# Nanobody substitutions against a bacterial Fe2OG dioxygenase domain-containing protein

The target is a bacterial Fe2OG dioxygenase domain-containing protein: MPRQRKNFIHCPESVDHYTCLINRYQTGAGMGLHQDKDEQDLGAPIVSVTLGAPITFLFGGVLRTDKPSRWLLEHGDVVVWGGVSRLYFHGVAPLGKRASHAATGAVRYNLTFRRVVG

The starting nanobody, numbered sequentially along its chain, is: QVQLQESGGGLVQAGGSLRLSCAASEHIFSSYVLGWFRQAPGKEREFVAAISRSGDVAYYADSVKGRFTISRDNAKRTQYLQMSSLKPEDTAVYYCAALKGIIIRPRASAYDYWGQGTQVTVSS

The two are predicted to dock like this:
């Protein structure tokens, strides 16, 4: 499965105890099922904002083998991992050949907000 | 049968506060993202805030961030919008809305259920 992340940028609007990372996805780029479990404060949720071209979000469960549900993410859509879902496996399918948005062309950006200090 | 019902609107002076409530039917809270939209005269409904199904994370429009707080009480099947530092520009009919699934979508066209609306008027 192709995975392409070109630019990681801390968002300028970070507040105390949070970072904002930007990922850029081009046509064919995706991210396989994974957990976000390396943070020190697993009680804090992760917030993901999609900008630009639509992409299919894969939302699984506590086991990598759990069959993921599929959700279309469009410009401005927000996904949250919190509470019981904080450690669920998730990913995105490769950005489709026809996926585009007027503001970004054939590109999706993802803004990920995380707590970095407990 | 009413699925969502707002309350708490009214007239308030600029700088004041109001708390809006939205009671939802028993089945909405387990499967729906809840949010608030508002509509000023002559304008389209605009997103105000939404809260995750768990209640852990809220997402706000830039125009209200830092002044409004959304919350939910799953036991009472009620979500709240605490509005502070109100401005005349906040004058609108406020609507509670519900969208099935896990995605917060800040677009009115995505929402399945709507309350009847509650008027908030902020005088200068």

All structures, and all verdicts on whether binding rises, falls or holds, are computed rather than measured.

## p.Asp56Met/p.Arg105Ile/p.Arg107Tyr

Do you think p.Asp56Met/p.Arg105Ile/p.Arg107Tyr pushes predicted affinity up or down?

Far down, so the starting design remains the parent. In the parent's CDR3, Arg105 forms a salt bridge with target Asp77, and Arg107 with target Glu74 and Asp77, while CDR2 Asp56 only grazes the surface. The variant cannot be placed reliably, plausibly because both charges facing this acidic patch are gone.

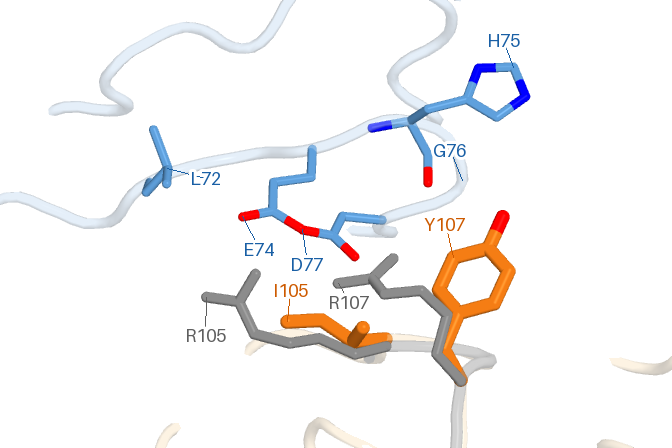
Close-up of p.Arg105Ile/p.Arg107Tyr, with old side chains gray, new ones orange, and target residues including Glu74 and Asp77 blue. Throughout, dashed lines are the polar contacts of just the one model drawn; some don't hold up in repeat predictions, and the text doesn't count them.

## p.Val57Asn/p.Arg107Thr

Is p.Val57Asn/p.Arg107Thr expected to increase affinity?

No; a large decrease is expected, and the parent stays. Its CDR2 Val57 rests against target Pro45, Val47 and Val80. No dependable pose emerges, but polar asparagine probably suits that hydrophobic patch poorly, and threonine cannot replace the salt bridges of binder Arg107.

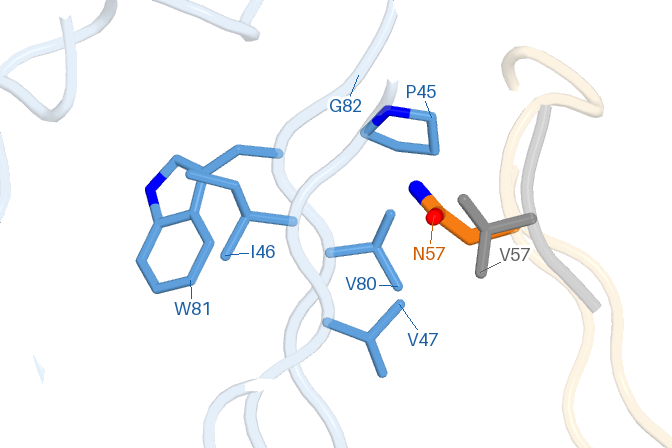
Binder p.Val57Asn beside target Pro45, Val47 and Val80.

## p.Tyr59Phe/p.Ile103Ser/p.Pro106Lys

If the binder carried p.Tyr59Phe/p.Ile103Ser/p.Pro106Lys, would modelled binding get stronger?

No, it would weaken greatly. In the parent, Tyr59 touches target Val78, Pro106 meets target Gly76, and Ile103 nestles among target Trp71, Leu73, Asp77 and Val79. Serine may leave that largely nonpolar site underfilled, though the variant's placement is uncertain and no substitution is isolated.

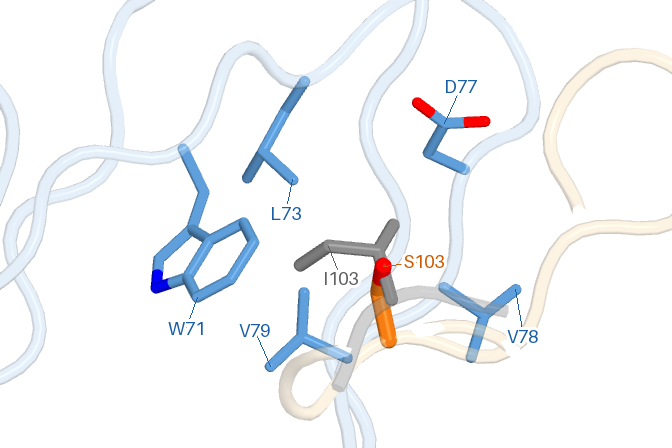
Binder p.Ile103Ser with target Trp71, Leu73 and Val79.

## p.Val57Ser/p.Arg107Gln

Which way would you guess p.Val57Ser/p.Arg107Gln moves predicted affinity?

Down. The binder shifts, with Ser57 meeting target Gly82 instead of the hydrophobic patch. Binder Gln107 touches target Asp77 and hydrogen-bonds to the Val78 backbone, but forms no salt bridges. CDR3 also loses some packing against target Trp71 and Leu73, and the new contacts apparently do not compensate.

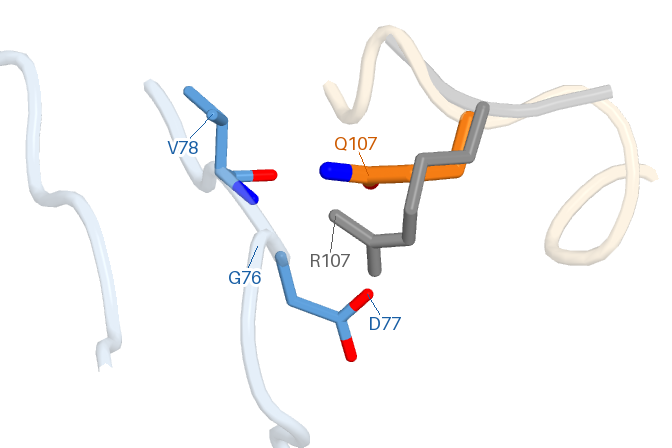
Binder p.Arg107Gln near target Gly76, Asp77 and Val78.

## p.Asp56Gly/p.Tyr59Leu/p.Ile104Thr

Should we expect higher affinity from p.Asp56Gly/p.Tyr59Leu/p.Ile104Thr?

No; a steep drop is predicted. The parent's Asp56 is peripheral, but its Tyr59 and Ile104 both lean on target Val78, and Ile104 adds a backbone hydrogen bond there. The variant has no trustworthy pose; smaller side chains may cover this strand less well.

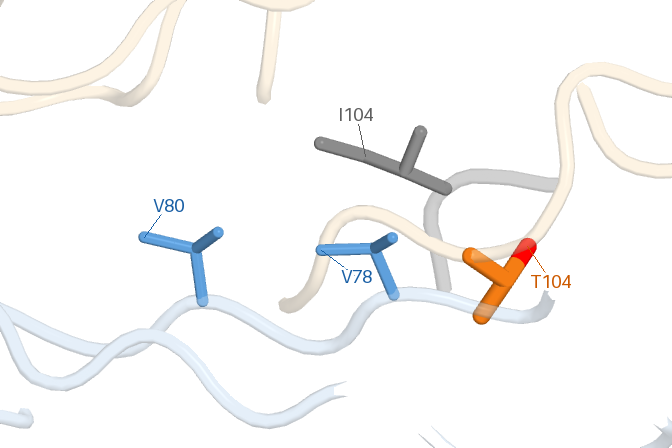
Binder p.Ile104Thr beside target Val78 and Val80.

## p.Gly101Val/p.Ile104Asn/p.Arg107Lys

Would p.Gly101Val/p.Ile104Asn/p.Arg107Lys strengthen computed binding?

No, it would weaken sharply. The parent's Gly101 only brushes target Trp71, but valine could restrict the loop's shape. Asparagine puts a polar group where Ile104 covers target Val78, and lysine keeps the charge of binder Arg107 without its broad hydrogen-bonding head. With no reliable pose, these remain possibilities.

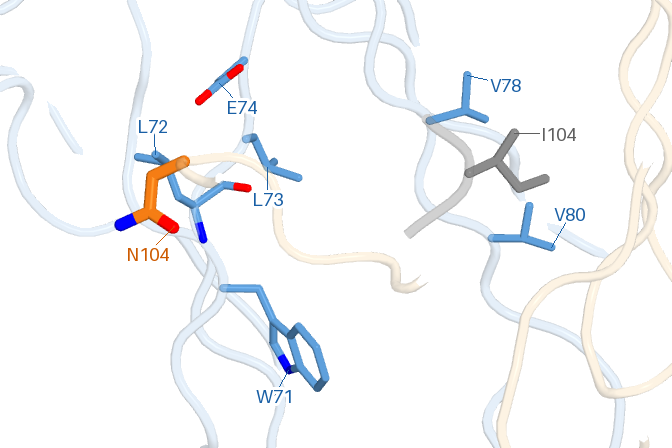
Binder p.Ile104Asn with target Trp71, Val78 and Val80.

## p.Val57Ser/p.Ile102Phe/p.Pro106Val

In your view, does p.Val57Ser/p.Ile102Phe/p.Pro106Val raise or lower predicted affinity?

Neither, it seems, and the parent is retained. In a shifted pose, binder residue 102 leaves target Phe59 and Trp71 for Ser85 and Tyr88, while binder Ser57 barely reaches the surface. Binder Val106 takes over from Ile104 the backbone hydrogen bond to target Val78. Gains and losses appear to cancel.

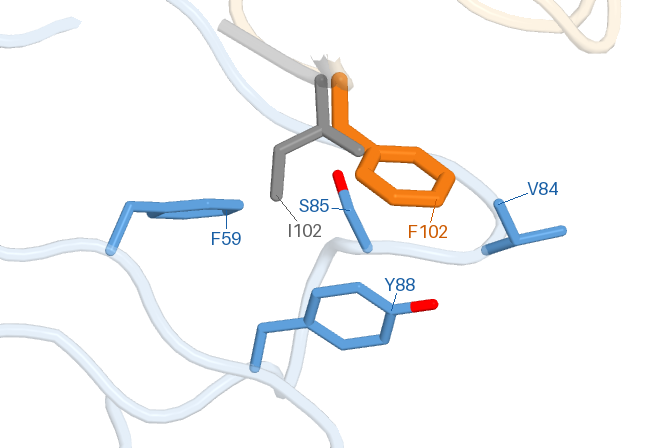
Binder p.Ile102Phe with target Phe59, Ser85 and Tyr88.

## p.Ser54Val/p.Ile102Pro

Is p.Ser54Val/p.Ile102Pro expected to raise affinity?

Yes, an increase is expected, and this becomes the parent. The contacts do not explain it. Binder residue 54 has no lasting contact before or after, Pro102 keeps target Phe59 but not Trp71, and the shifted pose loosens binder Ile104 from target Val78. Proline might stiffen CDR3 usefully, but neither substitution is tested alone.

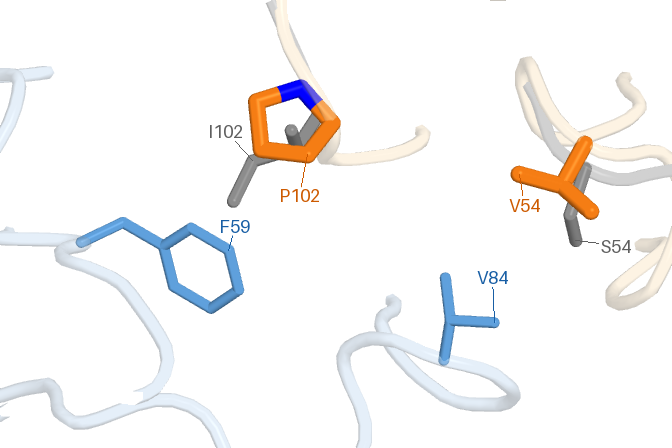
Binder p.Ser54Val/p.Ile102Pro with target Phe59 and Val84.

## p.Ile104Asp/p.Pro106Ile

With p.Ile104Asp/p.Pro106Ile, would modelled binding get stronger?

No, it would be much weaker. In this parent, Ile104 only skims target Val78 and Val80, and Pro106 makes no stable contact. The variant finds no convincing pose, perhaps because aspartate is costly to strip of water beside those valines and lies near the acidic patch.

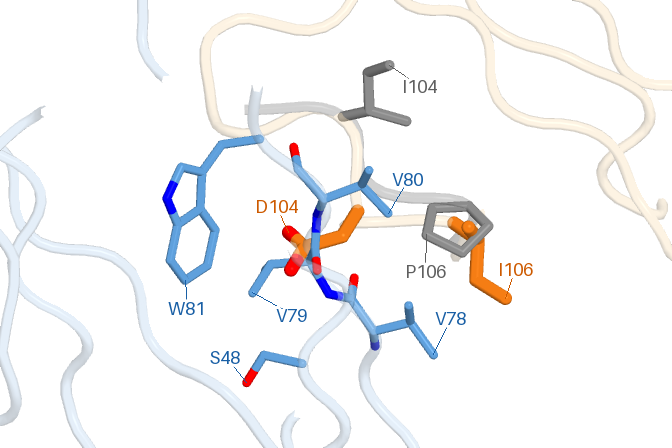
Binder p.Ile104Asp/p.Pro106Ile near target Val78, Val79 and Val80.

## p.Arg53Leu/p.Ile103Val/p.Pro106Arg

Would you say p.Arg53Leu/p.Ile103Val/p.Pro106Arg sends predicted affinity up or down?

Down, so the parent stays. Binder Val103 reaches target Leu73, Asp77 and Val79 as well as Trp71, which Ile103 already touches. Binder residue 53 remains uninvolved and Arg106 makes only glancing contact. Binder Arg107 loses its hydrogen bond to the target His75 backbone, but the contacts give no clear explanation.

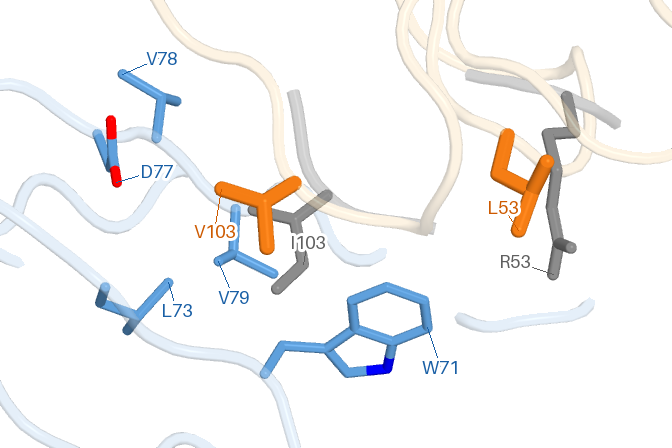
Binder p.Arg53Leu/p.Ile103Val with target Trp71, Leu73 and Asp77.

## p.Tyr59Trp/p.Ile104Leu/p.Arg107Tyr

Is a gain in affinity predicted for p.Tyr59Trp/p.Ile104Leu/p.Arg107Tyr?

No; a large loss is predicted. Tyrosine cannot reproduce the parent's salt bridge from Arg107 to target Asp77. The other substitutions stay hydrophobic but change shape beside target Val78. Any of these could contribute, and the variant's pose is unresolved.

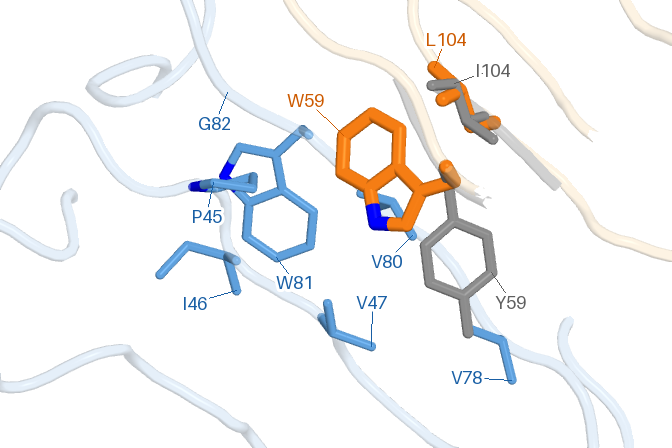
Binder p.Tyr59Trp/p.Ile104Leu with target Val47, Val78 and Val80.

## p.Asp56Ser/p.Leu99Trp/p.Lys100Arg

If the binder carried p.Asp56Ser/p.Leu99Trp/p.Lys100Arg, would computed binding tighten?

No, it would loosen greatly. Binder Trp99 gains packing against target Trp71, which Arg100 only grazes, as the lysine does. Binder Ser56 loses a faint touch on target Gly82 and Gly83, and Arg107 its hydrogen bond to target His75. These modest differences do not explain so large a fall.

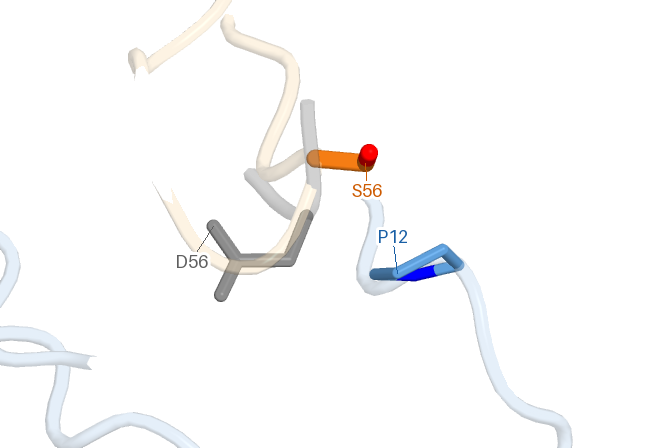
Binder p.Asp56Ser with target Pro12.

## p.Ile28Thr/p.Ile103Val/p.Pro106Arg

What is your guess: does p.Ile28Thr/p.Ile103Val/p.Pro106Arg push predicted affinity up or down?

Up, and all three substitutions enter the parent. Binder Val103 extends from target Trp71 to Leu73 and Asp77, Arg106 brushes target Gly76, and Arg107 again loses its bond to target His75. The same CDR3 pair fares worse with p.Arg53Leu in place of CDR1 p.Ile28Thr. Neither position makes steady contact in these steps, so the reversal is unexplained.

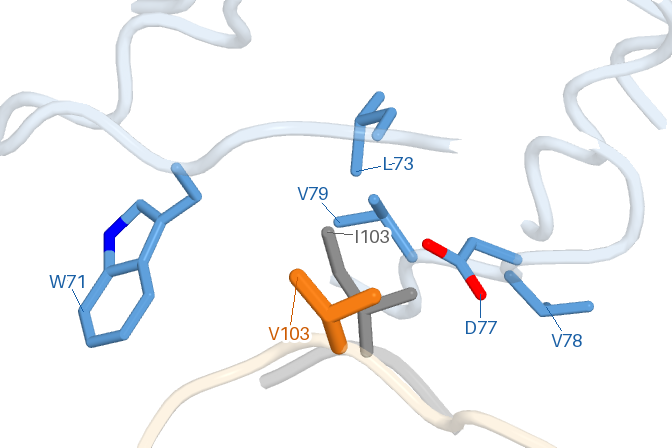
Binder p.Ile103Val beside target Trp71, Leu73 and Asp77.

## p.Arg53Leu/p.Asp56Ser/p.Tyr59Phe

Is p.Arg53Leu/p.Asp56Ser/p.Tyr59Phe expected to increase affinity?

Yes, a rise is expected, and this CDR2 variant becomes the parent. Binder Phe59 covers target Val47, Val78 and Val80, where tyrosine meets only Val78, so shedding the hydroxyl may suit this nonpolar surface. Binder Leu53 and Ser56 withdraw from their contacts, Val54 gains target Val80, and Val57 loses target Val47. Each substitution also appears in an earlier losing step, so the credit belongs to the combination.

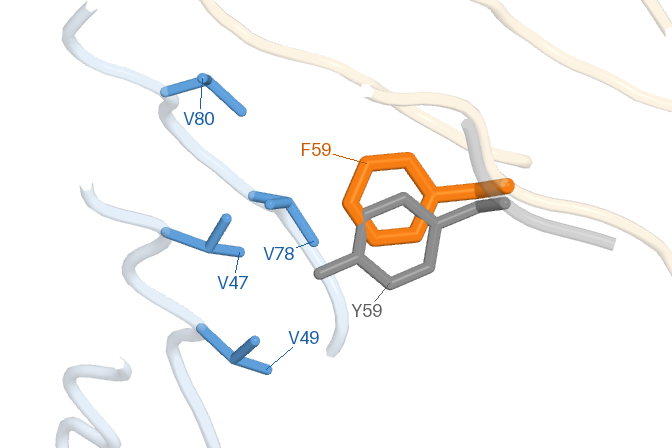
Binder p.Tyr59Phe with target Val47, Val78 and Val80.

## p.Phe59Leu/p.Val103Phe

Would modelled binding be stronger with p.Phe59Leu/p.Val103Phe?

No, it would be far weaker. Leucine removes the binder's ring from target Val47, Val78 and Val80, while phenylalanine may crowd the site that binder Val103 fills beside target Trp71 and Leu73. Both readings are tentative, since the variant cannot be positioned with confidence.

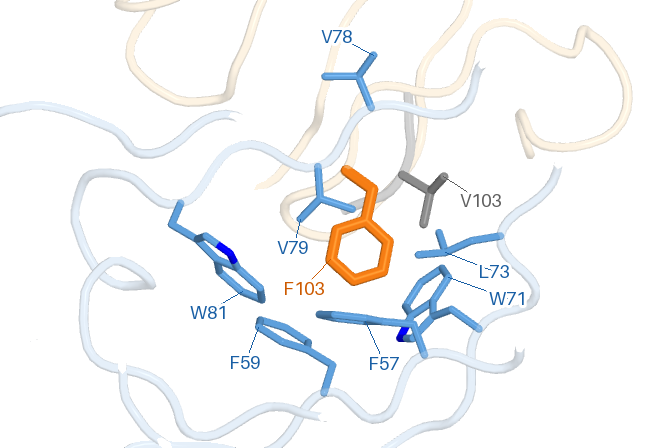
Binder p.Val103Phe with target Trp71, Leu73 and Val79.

## p.Val54Ser/p.Phe59Tyr/p.Val103Ile

Do you think p.Val54Ser/p.Phe59Tyr/p.Val103Ile lifts or lowers predicted affinity?

It lowers it greatly. With these starting residues restored, binder Ser54 loses target Val80 and Gly82, and binder Tyr59 loses target Val47, Val78 and Val80. Binder Ile103 keeps the same partners as valine, suggesting that the more polar CDR2 is the likelier cause.

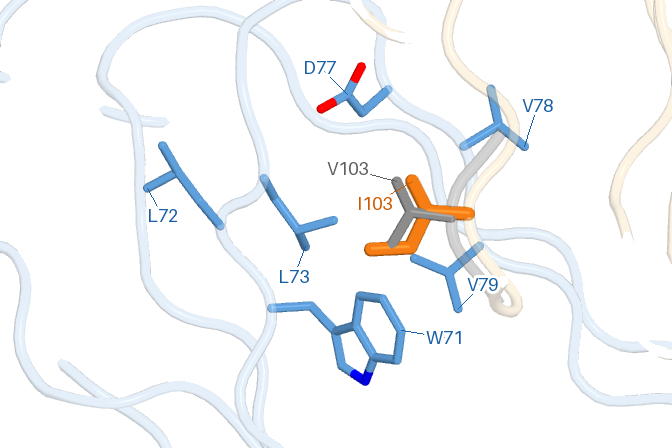
Binder p.Val103Ile near target Trp71, Leu73 and Asp77.

## p.Ser52Tyr/p.Val54Phe/p.Val103Arg

Should p.Ser52Tyr/p.Val54Phe/p.Val103Arg be expected to improve affinity?

No; a large decrease is expected, and the parent stays. Its compact Ser52 and Val54 sit against target Val80, where aromatic rings may not fit. Arginine at binder position 103 brings length and charge beside target Trp71 and Leu73. No reliable pose is available to check either idea.

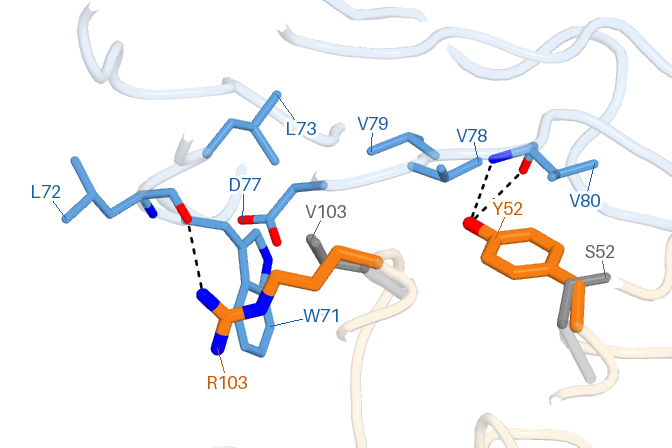
Binder p.Ser52Tyr/p.Val103Arg with target Trp71, Leu73 and Val80.

## What does this target want from a binder?

The best design carries p.Ile28Thr/p.Arg53Leu/p.Ser54Val/p.Asp56Ser/p.Tyr59Phe/p.Ile102Pro/p.Ile103Val/p.Pro106Arg. It is predicted to bind far better than the start, through a confidently modelled interface.

Its sequence is: QVQLQESGGGLVQAGGSLRLSCAASEHTFSSYVLGWFRQAPGKEREFVAAISLVGSVAFYADSVKGRFTISRDNAKRTQYLQMSSLKPEDTAVYYCAALKGPVIRRRASAYDYWGQGTQVTVSS

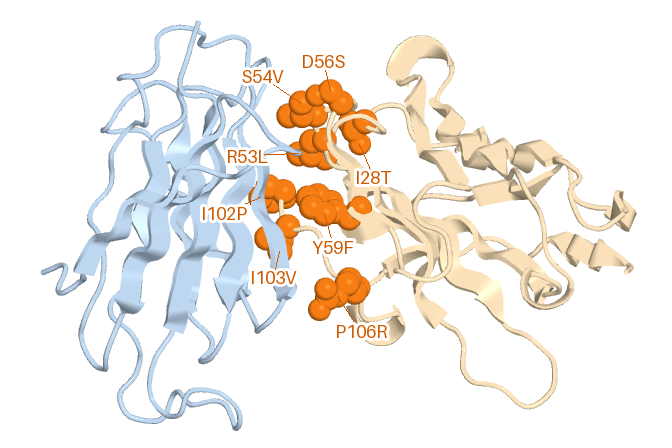
The whole final complex, with the target pale blue, the binder pale orange, and side chains that differ from the start as orange spheres.

The predictions favor a hydrophobic CDR2 face over the target's Pro45, Val47, Val78 and Val80. The binder supplies it with Val54, Val57 and Phe59, alongside a small Ser52.

In CDR3, they favor compact Pro102 against target Phe59 and Trp71, and Val103 against target Trp71 and Leu73. Binder Ile104 provides both packing and a backbone hydrogen bond at target Val78. Binder Arg105 and Arg107 pair with target Asp77, and Arg107 also reaches target Glu74.

The predictions argue against replacing those arginines, putting polar residues at binder position 104, or placing serine, phenylalanine or arginine at 103. Because every step combines substitutions, these preferences are inferences, and added contact alone does not guarantee better predicted binding.